Target, a bacterial cupin domain-containing protein: MKEINSINIMEKFSLFENEWTPHIIGELNEQYVKLCKLKNDFVWHSHENEDELFMVFKGTLLMDFRDGRTVEVKEGEILIVPKGVEHRPHTNGEIVFNLLFEPKISNYSPSAKTLVVTLCQHFKH

Starting binder, a nanobody (VHH): EVQLVESGGGLVQPGGSLRLSCAASGYTFRFYAFGWYRQAPGKGREFVAAITNDGSTYYADSVKGRFTISRDNSKNTVYLQMNSLRAEDTAVYYCAAVLIMAGSLEYWGQGTQVTVSS

Structure prediction before any mutation:
Amino acid sequence: MKEINSINIMEKFSLFENEWTPHIIGELNEQYVKLCKLKNDFVWHSHENEDELFMVFKGTLLMDFRDGRTVEVKEGEILIVPKGVEHRPHTNGEIVFNLLFEPKISNYSPSAKTLVVTLCQHFKH
Amino acid sequence: EVQLVESGGGLVQPGGSLRLSCAASGYTFRFYAFGWYRQAPGKGREFVAAITNDGSTYYADSVKGRFTISRDNSKNTVYLQMNSLRAEDTAVYYCAAVLIMAGSLEYWGQGTQVTVSS
């Protein structure tokens, strides 16, 4: 049986330095809880079939939308991006500590699931 | 749009070597993880190897020690060095890319044929 323990998020952030690479720290229902360090600009993208939650633990995340808005997500804040909404996360040169909450990759082919799981590294304590 | 073009396939004898290349074009190579997959006639597509944006590598058990995946960010190219080739390695080899922050966005190349026979 799996032990039920708390997860110290800042400790998990201390275990990696790579940027824009999600790291799975837990699973909840059919969803992953992921940590990611963000710096500078990512690319425009959308998720056709899933909503995505961003939660900031350090720094300020800037989220661009196609209507010209940029939404700031500060420490302790969340942003939920609905499915189909094109967005671009970025920062102003600082490293942002971000938690991602989103569904597992249920709509991929079996082959693509292996690549995505490799991308989302699992932590061991 | 990301486009992937494989090359380097061909006919080789057992025990031989080939190096596959996957040239990627598009906006930002560094935001993608890449993989090689293969499909033999009458079979499903099977995972071969993967490389993350930070250079970490992963291999299927059937190819460990014989195949090496690598990436050259300056040339926007991913490689698969295949050594000690066997008849069972005969397949169409596909390059795939996944956007690291958006795992639902995947792209595939057209495939390159590798044939291992005497």

The site comprised a largely hydrophobic patch around the target's W20, F42 and V43, met mainly by the binder's CDR1 and CDR3, and a helical stretch around the target's L115 and L119, met largely by CDR2 and framework residues. Numbering ran sequentially along each chain, not by an antibody scheme. All structures and binding effects were model predictions, and experiments might show otherwise.

## Variant 1: positions 54 and 101

With D to E at position 54 and M to F at position 101, the binder's predicted hold on the target was stronger. In CDR2, E54 kept the hydrogen bond to the target's N18 and added packing against it. In CDR3, F101 stayed among the target's W20, C36, L38, F42 and L100, trading P22 for F54. An aromatic ring plausibly filled this hydrophobic pocket better, though either mutation could have supplied the gain. The pair became the current lead.

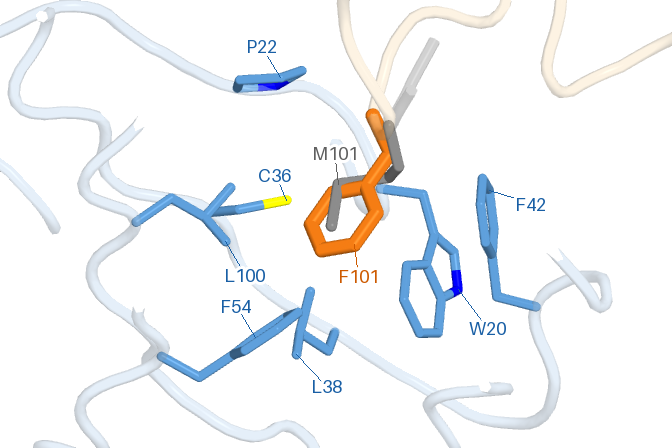
M to F at position 101, with the old side chain gray, the new one orange and target residues, including W20, F42 and F54, blue. These views use one predicted model apiece and draw its polar contacts as dashes; the text follows the consensus of the predictions, so the two can differ.

## Variant 2: position 30

Once R to Y at position 30 was introduced, the modelled interaction weakened. This CDR1 arginine had only grazed the target's D41, and tyrosine found no lasting partner. Losing a positive charge near that aspartate may have mattered, but the contacts offered little explanation.

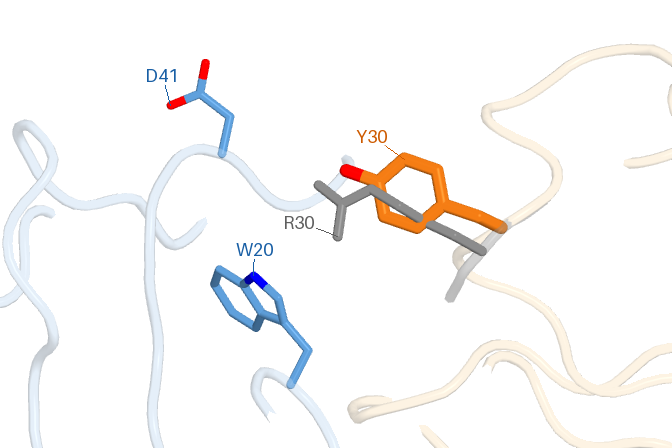
R to Y at position 30, with the target's W20 and D41.

## Variant 3: position 53

On a first computed look, N to E at position 53 seemed to hurt binding. The CDR2 asparagine had hydrogen-bonded to the target's T21, whereas glutamate merely brushed W20 and T21. A short, neutral amide probably suited this spot better than a longer, charged group.

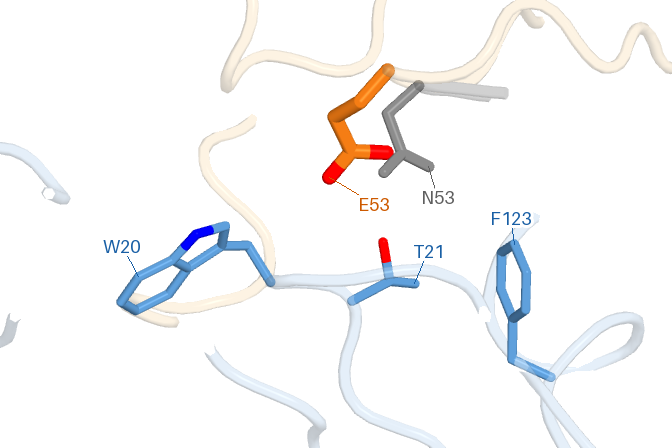
N to E at position 53, with the target's W20, T21 and F123.

## Variant 4: positions 52 and 58

Applied to the current lead, T to M at position 52 and Y to H at position 58 were about neutral for predicted binding, and neither was kept. In CDR2, methionine covered the target's L119, H122 and F123, as threonine had. Histidine preserved the packing on the target's T118 and H122 but lacked tyrosine's hydrogen bond to H122. The binder's E54 switched from N18 to bond with H122, perhaps compensating.

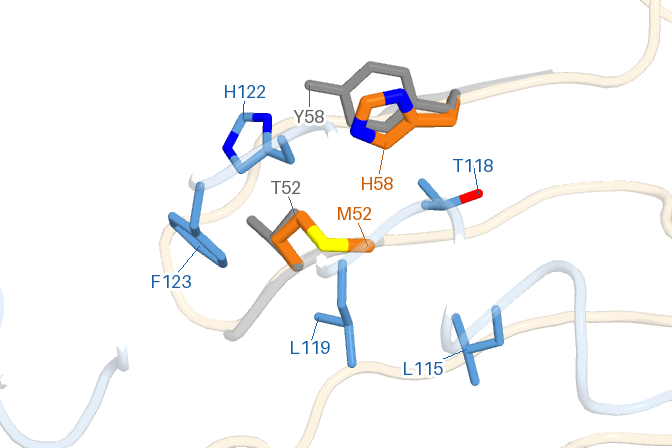
T to M at position 52 and Y to H at position 58, with the target's T118, L119, H122 and F123.

## Variant 5: positions 52 and 58

The variant combining T to I at position 52 with Y to T at position 58 was expected to come out behind the current lead. I52 lay against the target's T21 and L119, no longer meeting H122 or F123, and T58 reached only T118. The binder's N53 and E54 also lost their hydrogen bonds to T21 and N18. CDR2 apparently sat less securely, though this pair alone could not show which mutation was responsible.

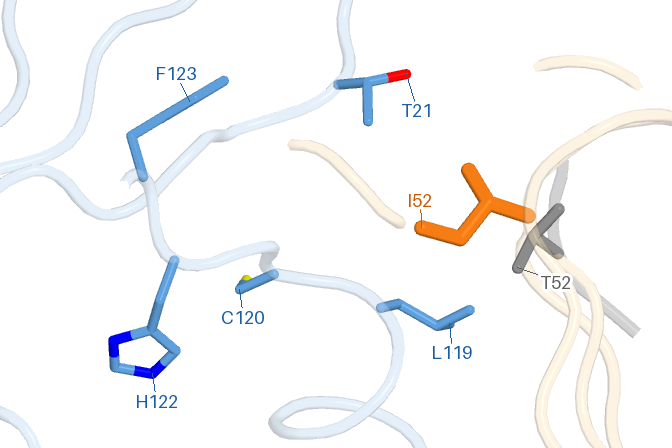
T to I at position 52, with the target's T21, L119, H122 and F123.

## Variant 6: position 106

With E to Q at position 106, the binder's computed hold was essentially unchanged, and the glutamate stayed. That CDR3 residue had hydrogen-bonded to the target's S109 and rested against Y108 and A112, while glutamine only skimmed the latter two. These contacts apparently contributed little net benefit.

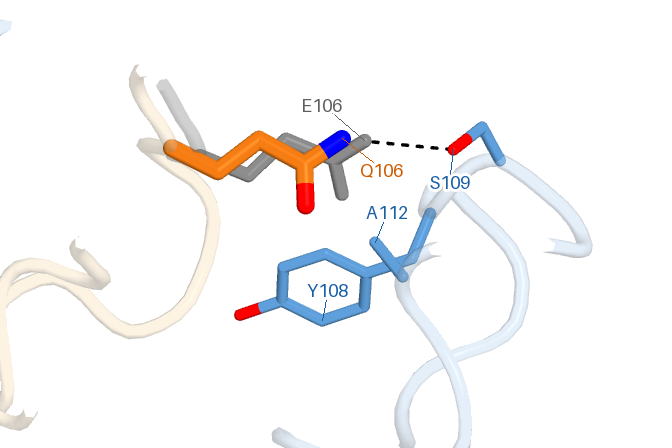
E to Q at position 106, with the target's Y108, S109 and A112.

## Variant 7: position 35

After G to T at position 35, the predicted interaction weakened. Threonine in CDR1 pressed on the target's L115, which glycine had scarcely reached, but the binder's A33, F47 and T52 lost contact with L119, T114 and H122, respectively. The added bulk may have propped the binder away from the helix.

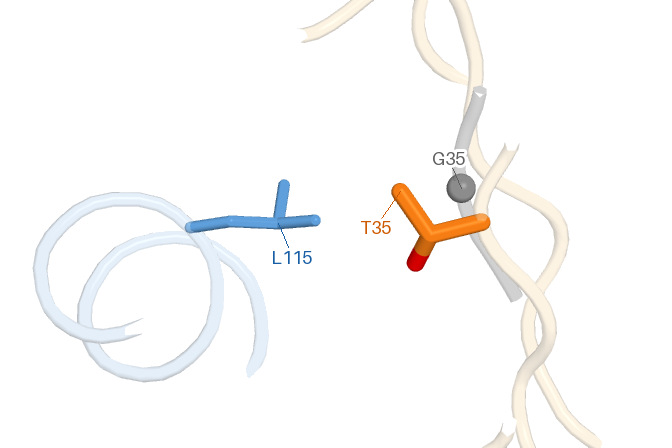
G to T at position 35, with the target's L115.

## Variant 8: positions 52 and 102

Taken together, T to S at position 52 and A to G at position 102 seemed binding-neutral in the model, and were set aside. Serine gave up most of threonine's packing, just grazing the target's L119. In CDR3, glycine replaced alanine's packing on the target's H45 with backbone hydrogen bonds to H45 and H47. A loss at one position may have offset a gain at the other.

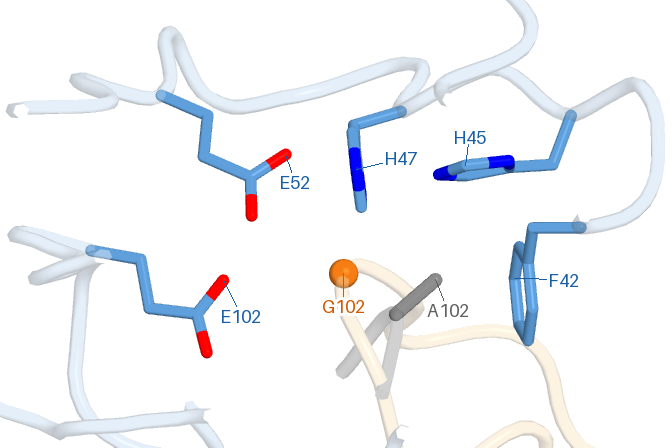
A to G at position 102, with the target's F42, H45 and H47.

## Variant 9: position 52

Applied alone to the current lead, T to I at position 52 favored predicted binding and was carried forward. Isoleucine met the same target residues as threonine, L119, H122 and F123, and its fully nonpolar branch probably suited them better than a hydroxyl. The binder's E54 moved its hydrogen bond from N18 to H122. This result pointed to threonine at position 58 as the liability in variant 5.

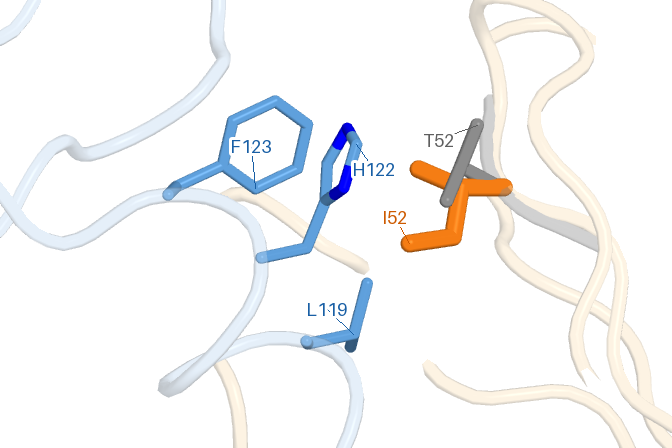
T to I at position 52, with the target's L119, H122 and F123.

## Variant 10: position 58

Changing Y to R at position 58 gave a variant expected to fall far behind the current lead. Arginine retained the packing on the target's T118 but lost both the packing and the hydrogen bond with H122. Threonine had also missed H122, whereas histidine had reached it, suggesting that an aromatic ring was best at bridging these helix residues.

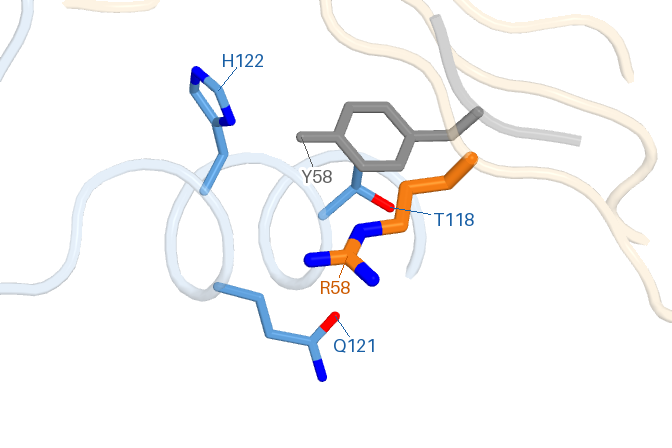
Y to R at position 58, with the target's T118, Q121 and H122.

## Variant 11: position 54

With E to D at position 54, the binder's modelled hold was much weaker. Glutamate had hydrogen-bonded to the target's H122 and lain against H122 and F123, while aspartate only brushed N18. The binder's I52 and Y58 lost interactions with H122 as well. Since the charge was the same, the extra methylene's reach probably mattered, at least alongside I52.

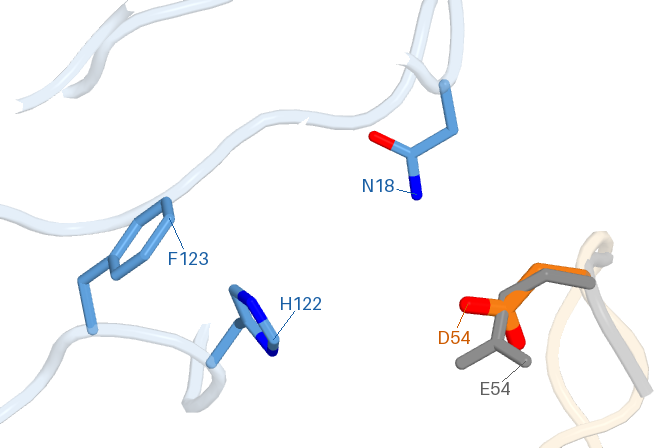
E to D at position 54, with the target's N18, H122 and F123.

## Variant 12: positions 31 and 54

Once F to V at position 31 and E to Q at position 54 were introduced, the computed interaction weakened. In CDR1, valine still met the target's W20 and F42 but fell short of V43. Glutamine left H122 and F123 to rest on the target's N18 and hydrogen-bond to E19. Both mutations gave up contacts, so the cost could not be assigned to either alone.

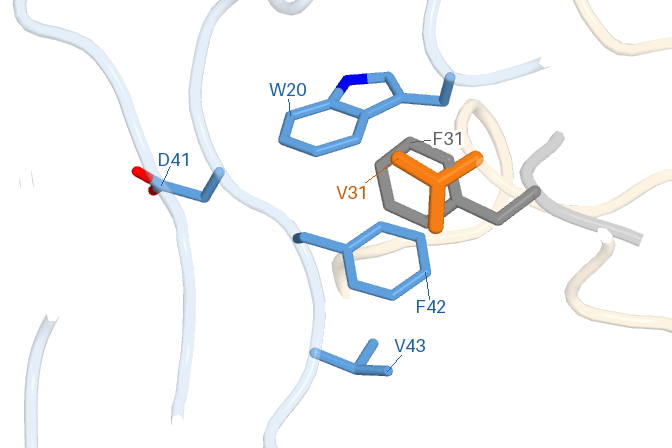
F to V at position 31, with the target's W20, F42 and V43.

## Variant 13: position 96

In the predictions, A to V at position 96 seemed to help binding, and it joined the current lead. At the base of CDR3, alanine had grazed the target's L115, and valine touched A112 and L115 only lightly. The benefit was probably indirect: the binder's framework Y37 shifted from the target's S111 to pack on A112 and bond to the T114 backbone, while the binder's E106 gained a hydrogen bond to the A112 backbone.

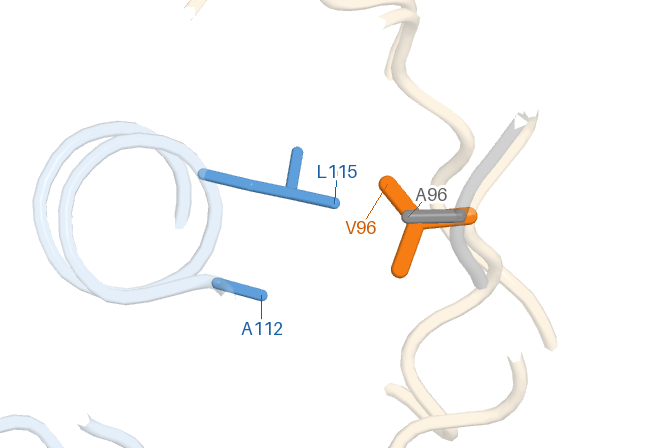
A to V at position 96, with the target's A112 and L115.

## Variant 14: position 27

Applied to the current lead, Y to L at position 27 strongly disfavored predicted binding. The CDR1 tyrosine had rested on the target's V43, but leucine made no stable contact. The binder's L99 also lost V43, and Y37 slipped back toward S111. The long aromatic side chain may have helped seat the neighboring loops.

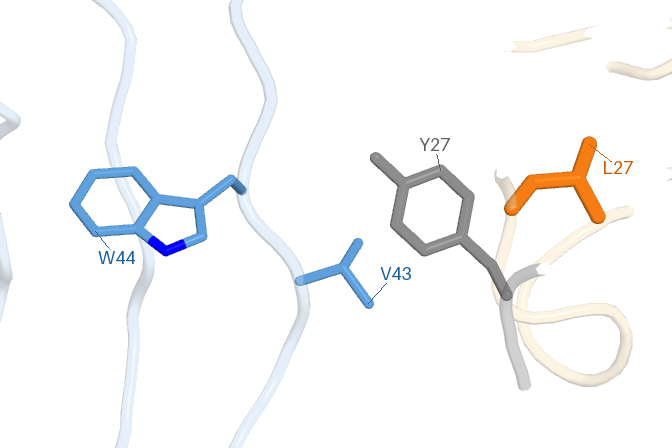
Y to L at position 27, with the target's V43 and W44.

## Variant 15: position 31

The variant with F to L at position 31 was expected to finish well behind the current lead. Like valine before it, leucine kept the target's W20 and F42 but missed V43, and the binder's Y37 again reverted toward S111. Hydrophobicity alone appeared insufficient, with phenylalanine's broad ring better able to span the patch.

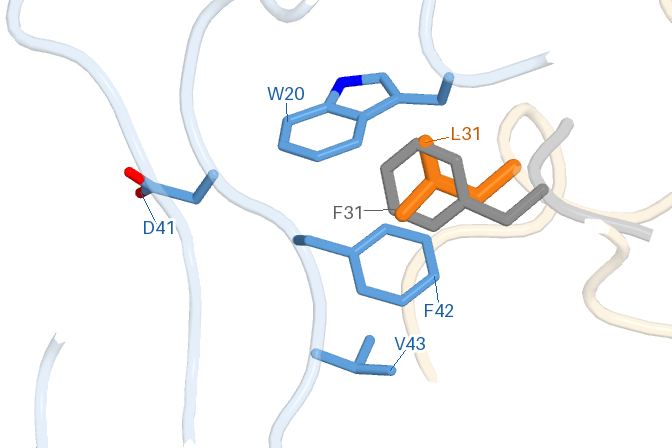
F to L at position 31, with the target's W20, F42 and V43.

## Variant 16: position 106

With T in place of E at position 106, the binder's predicted hold was about the same, and the current lead stood. Threonine lost the hydrogen bonds to the target's S109 and the A112 backbone, only skimming those residues and V116. As with glutamine, those bonds seemed dispensable, perhaps because water could replace them.

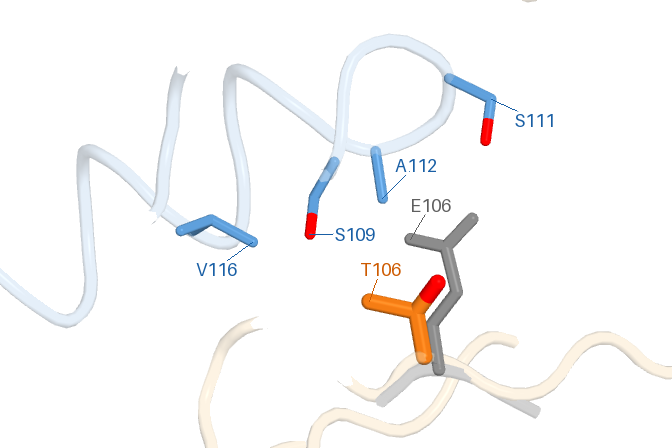
E to T at position 106, with the target's S109, A112 and V116.

## Variant 17: positions 34 and 103

Once F to L at position 34 and G to E at position 103 were introduced, the modelled interaction weakened sharply. In CDR1, leucine lost phenylalanine's faint contact with the target's L115. In CDR3, glycine had hardly met the target, whereas glutamate packed on its K34, I105 and Y108 and formed a salt bridge with K34. It also lay near the target's negatively charged E102. Repulsion, lost glycine flexibility or disturbed packing within the binder could each have outweighed the new contacts.

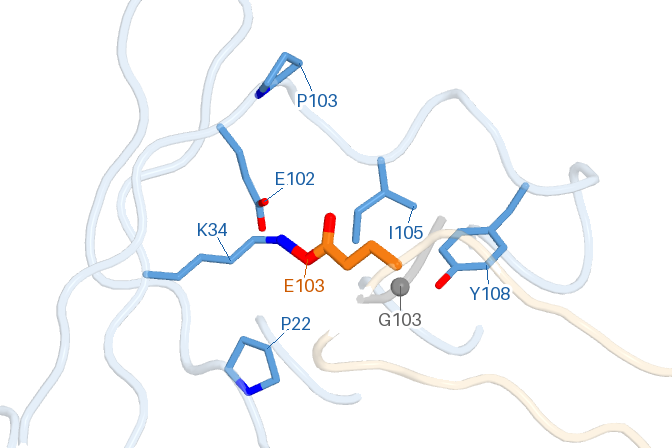
G to E at position 103, with the target's K34, E102, I105 and Y108.

## The resulting design

Variant 13 was the best overall, combining I52, E54, V96 and F101. It was predicted to bind far better than the starting nanobody, with moderate confidence in the modelled interface.

Final sequence: EVQLVESGGGLVQPGGSLRLSCAASGYTFRFYAFGWYRQAPGKGREFVAAIINEGSTYYADSVKGRFTISRDNSKNTVYLQMNSLRAEDTAVYYCVAVLIFAGSLEYWGQGTQVTVSS

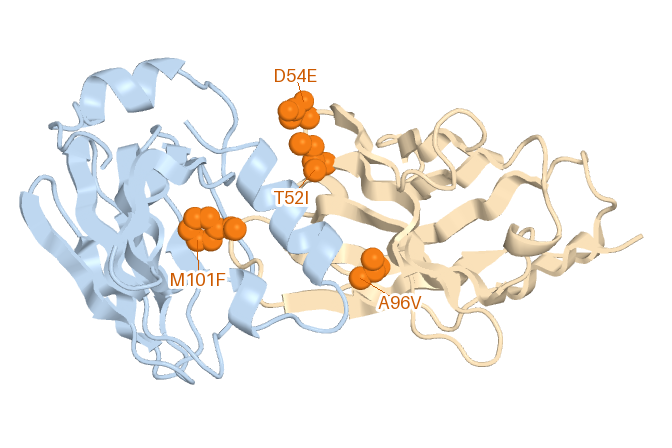
The final complex, with the target pale blue, the binder pale orange and side chains differing from the start as orange spheres.

## What the predictions favored

The predictions favored aromatic cover of the target's hydrophobic patch, with the binder's Y27 on V43 and F31 across W20, F42 and V43. The binder's F101 occupied the adjoining pocket, although its benefit was never isolated. Along the target's L119, H122 and F123, the preferred CDR2 had a branched nonpolar I52, a glutamate at 54 long enough to reach H122, and an aromatic ring at 58, with N53 bonding to the target's T21. Near the target's L115, valine helped at position 96 while position 35 was better left as glycine. Position 106 tolerated other polar residues.

The changes to avoid were aliphatic replacements at 27 or 31, loss of the ring at 58, aspartate at 54, glutamate at 53, tyrosine at 30, and L34 paired with E103. New contacts did not ensure better predicted binding, especially when established ones were lost elsewhere.